Researcher: The target is an acylphosphatase from Dasania, possibly a single domain of it: MAEQLSTLHGFVSGKVQGVWFRAFTQQQALAANVCGWAKNLSDGRVEFMLSGAADDLLAVCKALHQGPEHARVDRVDVETLAYKELSGFQIR

The starting binder is a nanobody: QVQLVESGGGLVQAGGSLRLSCAVSGRSVILLPMGWFRQAPGKEREFVAGIVGVDGRTYVADSAKGRFTISRDNAKNSVYLQMDSLKPEDTALYYCAARLSLSEDGYSAPEKYNYWGQGTQVTVSS

Backbone model:
Amino acid sequence: MAEQLSTLHGFVSGKVQGVWFRAFTQQQALAANVCGWAKNLSDGRVEFMLSGAADDLLAVCKALHQGPEHARVDRVDVETLAYKELSGFQIR
Amino acid sequence: QVQLVESGGGLVQAGGSLRLSCAVSGRSVILLPMGWFRQAPGKEREFVAGIVGVDGRTYVADSAKGRFTISRDNAKNSVYLQMDSLKPEDTALYYCAARLSLSEDGYSAPEKYNYWGQGTQVTVSS
Repeated sequence: MAEQLSTLHGFVSGKVQGVWFRAFTQQQALAANVCGWAKNLSDGRVEFMLSGAADDLLAVCKALHQGPEHARVDRVDVETLAYKELSGFQIR
Repeated sequence: QVQLVESGGGLVQAGGSLRLSCAVSGRSVILLPMGWFRQAPGKEREFVAGIVGVDGRTYVADSAKGRFTISRDNAKNSVYLQMDSLKPEDTALYYCAARLSLSEDGYSAPEKYNYWGQGTQVTVSS
């Protein structure tokens, strides 16, 4: 069960651009052995993709609800997907 | 490609107990918000209990509060509904359902759930 691999796809809303949110996401993902990417969207949201073990994904997702020091996270919209193998963690 | 299989239904006397099980395949229940719904003949499907959100917060419908408990077993990738102090009005077909969104919004709305089991019958005799 803990070894079951999954993928999360989601969006973070609030004051989340220009506050190092994508770098924060990368830091959390790498520390949790989670691969993926984070990307600023033109509407002010941050989009992310996270792949890894279910427990590790949950830990990263919980951290994104808090965000880095200068961010204000109003909402995290996340859905689970079938596992997609990704490598590293890219800032896009 | 999520599949849900309910079990544990049956006939029980009023005041009795049953434990329903929902075996999940295709996704980890840790990342898959789940709910139990029921439908009595001639009625619409109604929310009974759910375990939702990133923290796995539980909700129980007012009609079942204090009597029903939802729980999750991550090792067996399963969700359970413990039903105590059963009443004849609890008689229904019970469904487990799963949603892909980890949002807690709409946890009691059947249209927010993406996958459904085929149901297990619970019959409570007086």

How does it sit?

Modeller: Structures and binding effects here are all model predictions, so experiments might show something different. Numbering is sequential along each chain, with no antibody scheme.

The binder's CDR3 lies along a target strand: Leu100 and Leu102 make backbone hydrogen bonds with the target's Thr80 and Val78, and Asp105 forms a salt bridge with its Arg75. In CDR1, Leu31 rests against the target's Leu8 and helix residues Ala54, Leu57 and Leu58, Ile30 meets Leu58, and Arg27 reaches Leu81 and Ala82. Val54 in CDR2 contacts the target's His65. Each step is compared with the best design so far, the reference.

Researcher: What does the replacement S101D do in CDR3?

Modeller: Ser101 only grazes the target's Val78 and Glu79. With aspartate, predicted binding is weaker, so the starting design remains the reference. Asp101 brushes Val78 alone, although the binder's Leu102 gains contact with Thr80. A negative charge near the target's Glu79 is probably unwelcome.

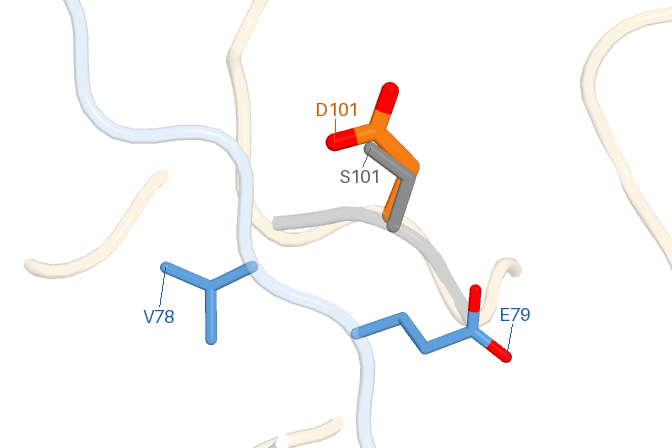
S101D beside the target's Val78 and Glu79, with the old side chain gray, the new one orange and target residues blue. Here and below, any dashes link polar atoms that lie close in one sampled model; the description keeps to bonds found in a majority of the models.

Researcher: And I30S+D55F+S103N, one replacement in each loop?

Modeller: Ile30 leans on the target's Leu58, while the binder's Asp55 and Ser103 just skim Lys62 and Arg75, respectively. This variant is predicted to bind better and becomes the reference. Phe55 lies against the target's Lys62 and His65, and Asn103 hydrogen-bonds to Asp77 and the Val78 backbone. Ser30 makes only faint contacts, and Arg27 leaves the target's Ala82. The ring and the amide plausibly add grip on helix and strand, but their contributions cannot be separated here.

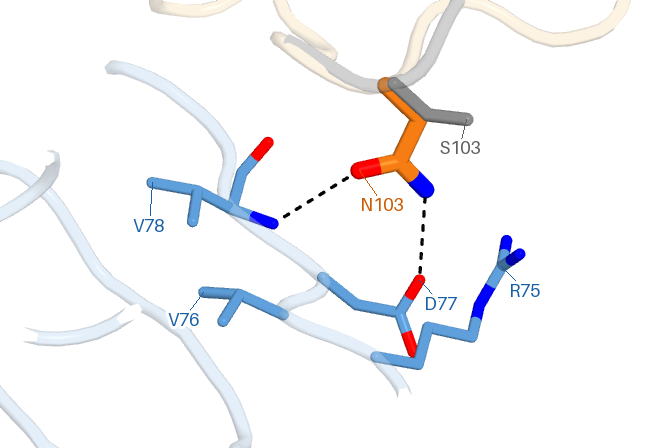
S103N with the target's Arg75, Val76, Asp77 and Val78.

Researcher: What about S28A in CDR1?

Modeller: Ser28 lightly touches the target's Gln4 and Ala54. Predicted binding is essentially unchanged, and the reference keeps serine. Alanine makes the same light contacts, suggesting that the hydroxyl contributes little.

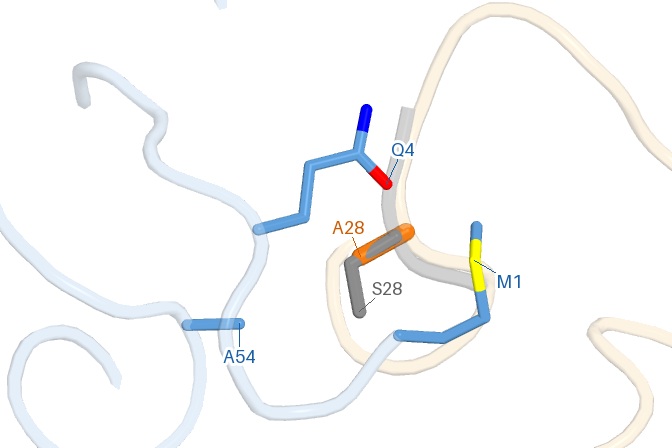
S28A near the target's Met1, Gln4 and Ala54.

Researcher: How does L102Y+N103H fare?

Modeller: Leu102 sits against the target's Val78 and pairs with its backbone, while Asn103 bonds to Asp77 and Val78. The pair is strongly disfavored by the calculation and is dropped. No reliable pose emerges, so there are no new contacts to read. Two rings may crowd the strand pairing, though either replacement could be responsible.

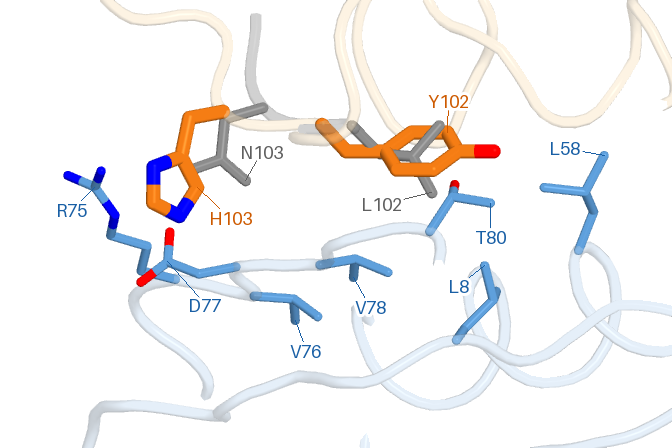
L102Y+N103H with the target's Leu8, Leu58, Arg75 through Val78, and Thr80.

Researcher: Suppose CDR2 takes F55K.

Modeller: Phe55 covers the target's Lys62 and His65. Lysine is predicted to diminish binding, so phenylalanine stays. Lys55 finds no lasting contact with the target. A flat ring can lie along a lysine's hydrocarbon stem and against a histidine, whereas another positive charge is probably repelled by Lys62.

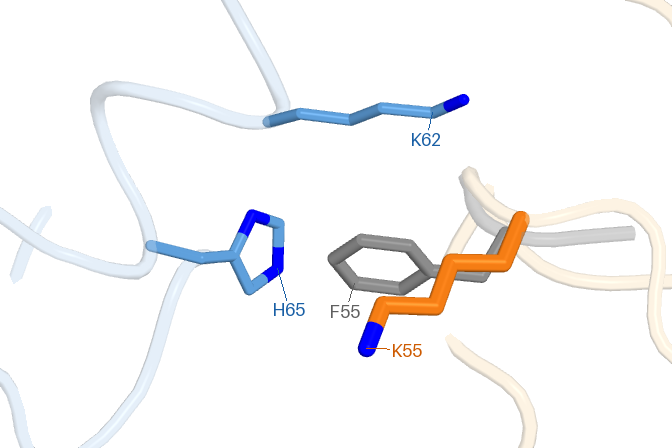
F55K beside the target's Lys62 and His65.

Researcher: What happens with L100N?

Modeller: Leu100 rests on the target's Thr80 and shares a backbone hydrogen bond with it. The asparagine variant is expected to be a stronger binder, and it is the new reference. Asn100 keeps the bond without the packing, and the binder's Arg27 now settles against Thr80. A smaller polar side chain may suit this strand edge, but the contacts do not fully explain the gain.

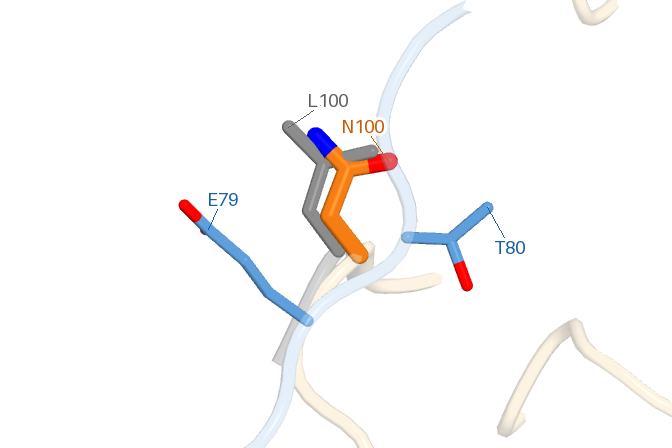
L100N next to the target's Glu79 and Thr80.

Researcher: From there, N100R+S101A?

Modeller: Asn100 has that backbone bond to the target's Thr80, and Ser101 skims Val78 and Glu79. This design is predicted to bind worse and is set aside. Both positions keep their contacts, and the binder's Arg27 gains a hydrogen bond to Thr80, but Asn103 no longer nestles against the target's Asp77. That may reflect a small shift of the loop; the cause is otherwise unclear.

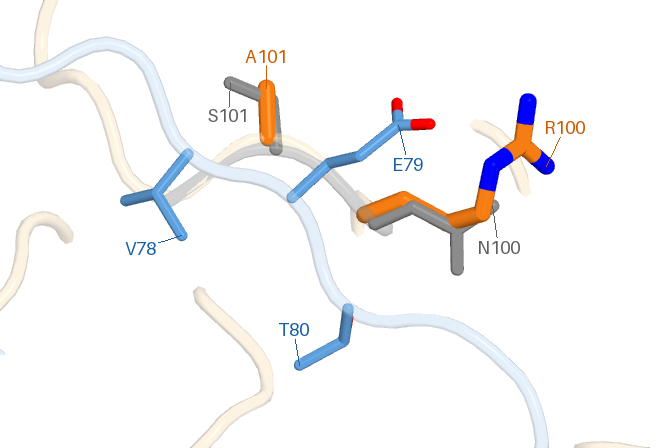
N100R+S101A along the target's Val78, Glu79 and Thr80.

Researcher: What does L102Q do on its own?

Modeller: In this reference, Leu102 contacts the target's Leu8 and Val78 and pairs with the Val78 backbone. Predicted binding is much weaker with glutamine, so leucine is retained. Gln102 keeps the Val78 contacts and adds a hydrogen bond to Thr80, but loses Leu8. Elsewhere, the binder's Ser28 and Val54 gain contact with Gln4 and Leu58, respectively. Moving a polar amide from water into hydrophobic surroundings likely costs more than these additions repay.

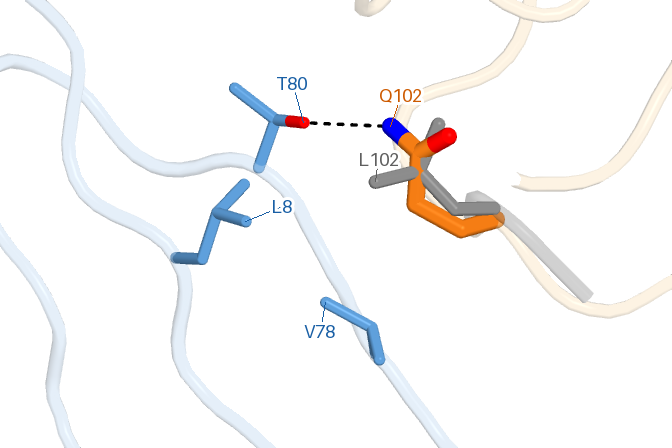
L102Q among the target's Leu8, Val78 and Thr80.

Researcher: And isoleucine on either side of it, S101I+N103I?

Modeller: Ser101 brushes the target's Val78 and Glu79; Asn103 lies against Asp77 and hydrogen-bonds to it and to the Val78 backbone. The calculation disfavors this pair, leaving the reference as it is. Ile101 makes only the same glancing contacts, and Ile103 touches Asp77 without the hydrogen bonds. Losing the amide is the likely cost, though it is not tested alone.

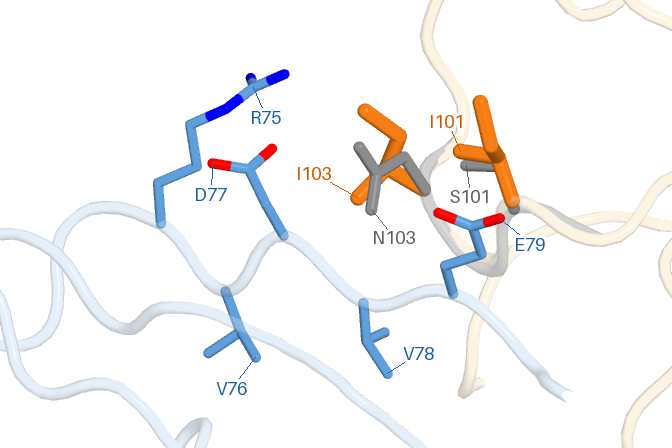
S101I+N103I along the target strand from Arg75 to Glu79.

Researcher: How about N100Y+L102I+N103A?

Modeller: Together, the old residues bond to the target's Thr80, Val78 and Asp77, and Leu102 also reaches Leu8. The variant is expected to be a far weaker binder and is not kept. It cannot be placed on the target with confidence. Alanine lacks the amide, isoleucine branches closer to the backbone than leucine, and tyrosine adds bulk; any of these might unsettle the loop.

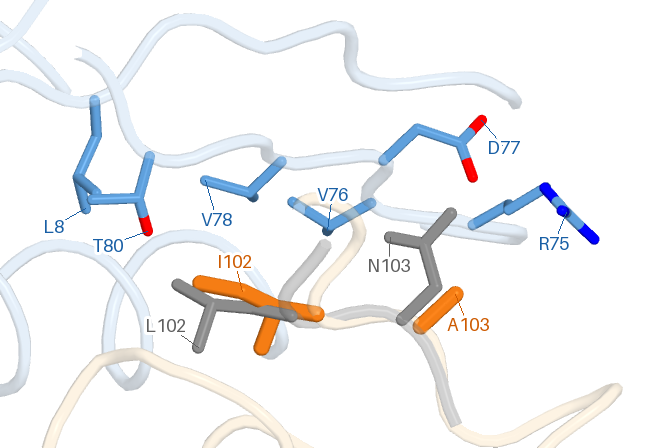
L102I+N103A with the target's Leu8, Arg75 through Val78, and Thr80.

Researcher: Back in CDR1, what of S28R+S30A?

Modeller: Ser28 now has a backbone hydrogen bond to the target's Gln4, and Ser30 grazes the target's Ala54, Asp55 and Leu58. The variant is predicted to bind about equally well, so both serines stay. Arg28 lies against Gln4 and Ala54 without that bond, and Ala30 brushes only Leu58. These look like tolerant positions at the rim.

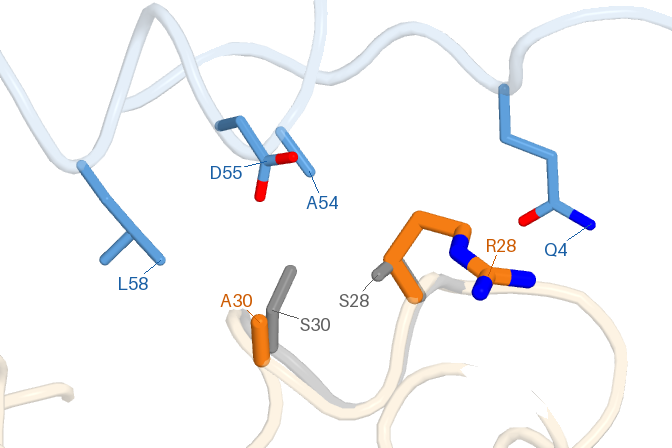
S28R+S30A near the target's Gln4, Ala54, Asp55 and Leu58.

Researcher: And L31M+P33S in the same loop?

Modeller: Leu31 sits among the target's Leu8, Ala54, Leu57 and Leu58, with a backbone hydrogen bond to Thr80; Pro33 has no regular target contact. The pair is predicted to boost binding, and both enter the reference. Met31 keeps the helix contacts and the bond, exchanging Leu8 for Ser6. Ser33 stays off the target, and the binder's Leu102 loses its packing against Leu8 and Val78. Flexible methionine may fit the hollow better, or removing proline may relax the loop; this step cannot tell which.

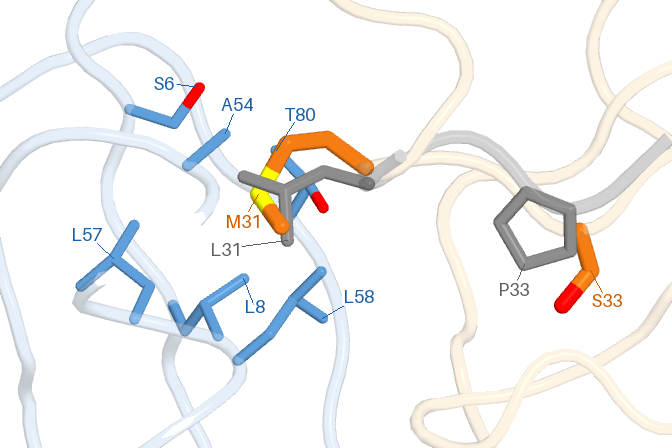
L31M+P33S with the target's Ser6, Leu8, Ala54, Leu57, Leu58 and Thr80.

Researcher: What comes of F55I+E104D+D105L?

Modeller: Phe55 lies on the target's Lys62 and His65, Glu104 skims His65, and Asp105 pairs with Arg75. Predicted binding is far weaker, and none is carried forward. Ile55 merely grazes Lys62, while Asp104 and Leu105 have no stable target contacts. Leu102 regains its packing on Val78, but losing both the ring and the salt bridge probably outweighs that.

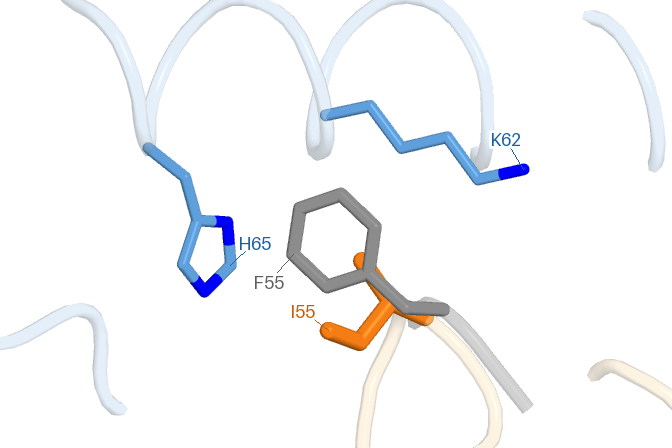
F55I beside the target's Lys62 and His65.

Researcher: What about R27K+F55I+S101T?

Modeller: Arg27 leans on the target's Thr80, Phe55 on Lys62 and His65, and Ser101 lightly on Val78 and Glu79. The calculation strongly disfavors this set, so the reference holds. No dependable pose is found, which leaves the cause open. Each replacement looks chemically mild, but the missing ring is a suspect, given the lysine result at position 55.

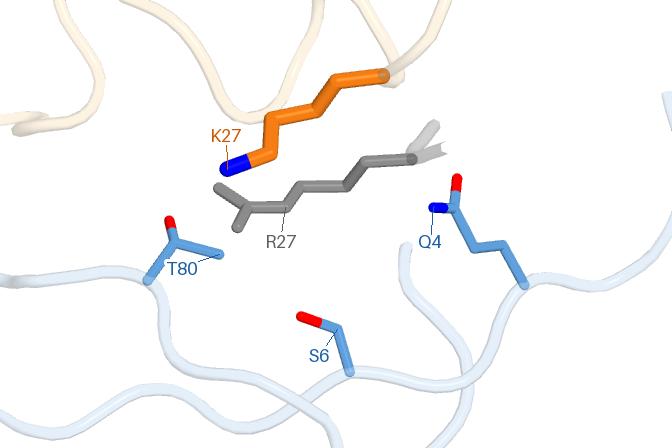
R27K near the target's Gln4, Ser6 and Thr80.

Researcher: And G26S+S28G+F55I?

Modeller: Gly26 brushes the target's Gln4, Ser28 bonds to it through the backbone, and Phe55 rests on Lys62 and His65. This variant is predicted to bind much worse and is discarded. Ser26 and Gly28 both make backbone bonds to Gln4, and Leu102 again lies against Val78, but Ile55 loses steady contact with the target. That points toward position 55, although moving a glycine could also alter CDR1.

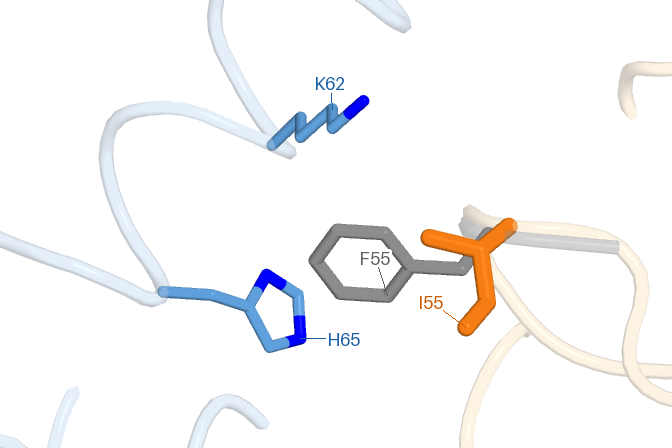
F55I with the target's Lys62 and His65.

Researcher: How does F55L+S101T+L102F compare?

Modeller: Phe55 spans the target's Lys62 and His65, Ser101 skims Val78 and Glu79, and Leu102 pairs with the Val78 backbone. The set is predicted to diminish binding greatly, so the reference is unchanged. Leu55 keeps Lys62 but misses His65. Thr101 settles against Glu79, and Phe102 against Val78 with the backbone bond intact. Losing His65 or misfitting a ring at 102 could explain it; hydrophobicity alone seems insufficient.

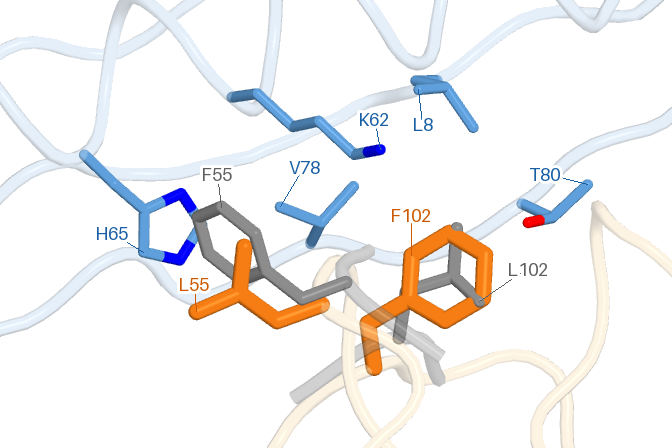
F55L+L102F with the target's Leu8, Lys62, His65, Val78 and Thr80.

Researcher: What does S28N+S30N+L102G do?

Modeller: The backbones of Ser28 and Leu102 bond to the target's Gln4 and Val78, respectively, and Ser30 grazes Ala54 and Leu58. The result is expected to be a much weaker binder and is not adopted. Its placement is too uncertain to give contacts. Glycine may leave CDR3 too floppy to pair with the strand, though the asparagines cannot be excluded.

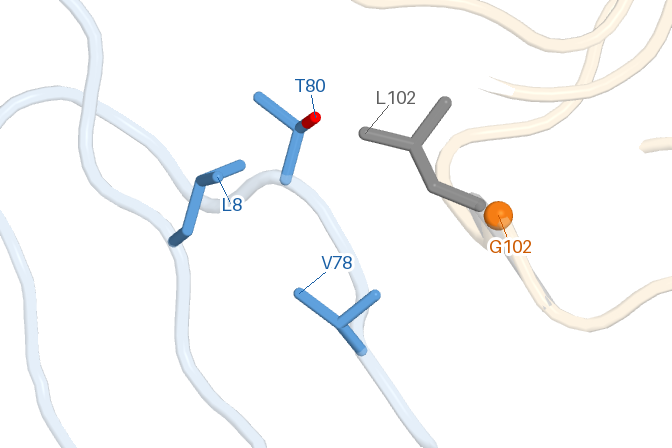
L102G, with the variant laid onto the earlier design's pose, near the target's Leu8, Val78 and Thr80.

Researcher: Which design is best overall?

Modeller: The one carrying I30S+L31M+P33S+D55F+L100N+S103N. It is predicted to bind far better than the start, with a confidently modelled interface: QVQLVESGGGLVQAGGSLRLSCAVSGRSVSMLSMGWFRQAPGKEREFVAGIVGVFGRTYVADSAKGRFTISRDNAKNSVYLQMDSLKPEDTALYYCAARNSLNEDGYSAPEKYNYWGQGTQVTVSS

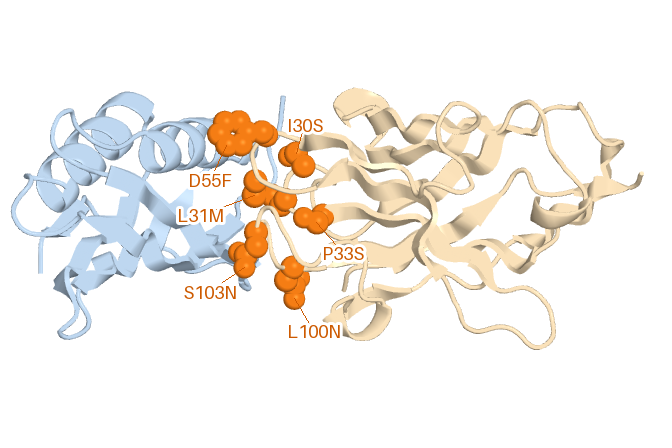
The whole final complex, with the target pale blue, the binder pale orange and side chains that differ from the start as orange spheres.

Researcher: So what does this target want from a binder?

Modeller: The predictions favor gripping its strand and neighboring helix together. Along the strand, binder positions 100 and 102 pair backbone to backbone with Thr80 and Val78. Asparagine is preferred over leucine at 100, while 102 favors leucine: every variant replacing it is strongly disfavored, although only glutamine is tested alone. An amide at 103 bonds to the target's Asp77 and Val78, and an acid at 105 meets Arg75.

On the helix, the predictions favor hydrophobic Met31, introduced together with Ser33, against the target's Ala54, Leu57 and Leu58. The binder's Val54 contacts Cys61, Lys62 and His65, and an aromatic ring at 55 covers Lys62 and His65. Binder positions 28 and 30 appear more forgiving.

They argue against an acid at 101, glutamine at 102 and lysine at 55. Less certainly, since these come in combinations, they discourage aliphatic side chains at 55 and giving up the polar groups at 103 or 105.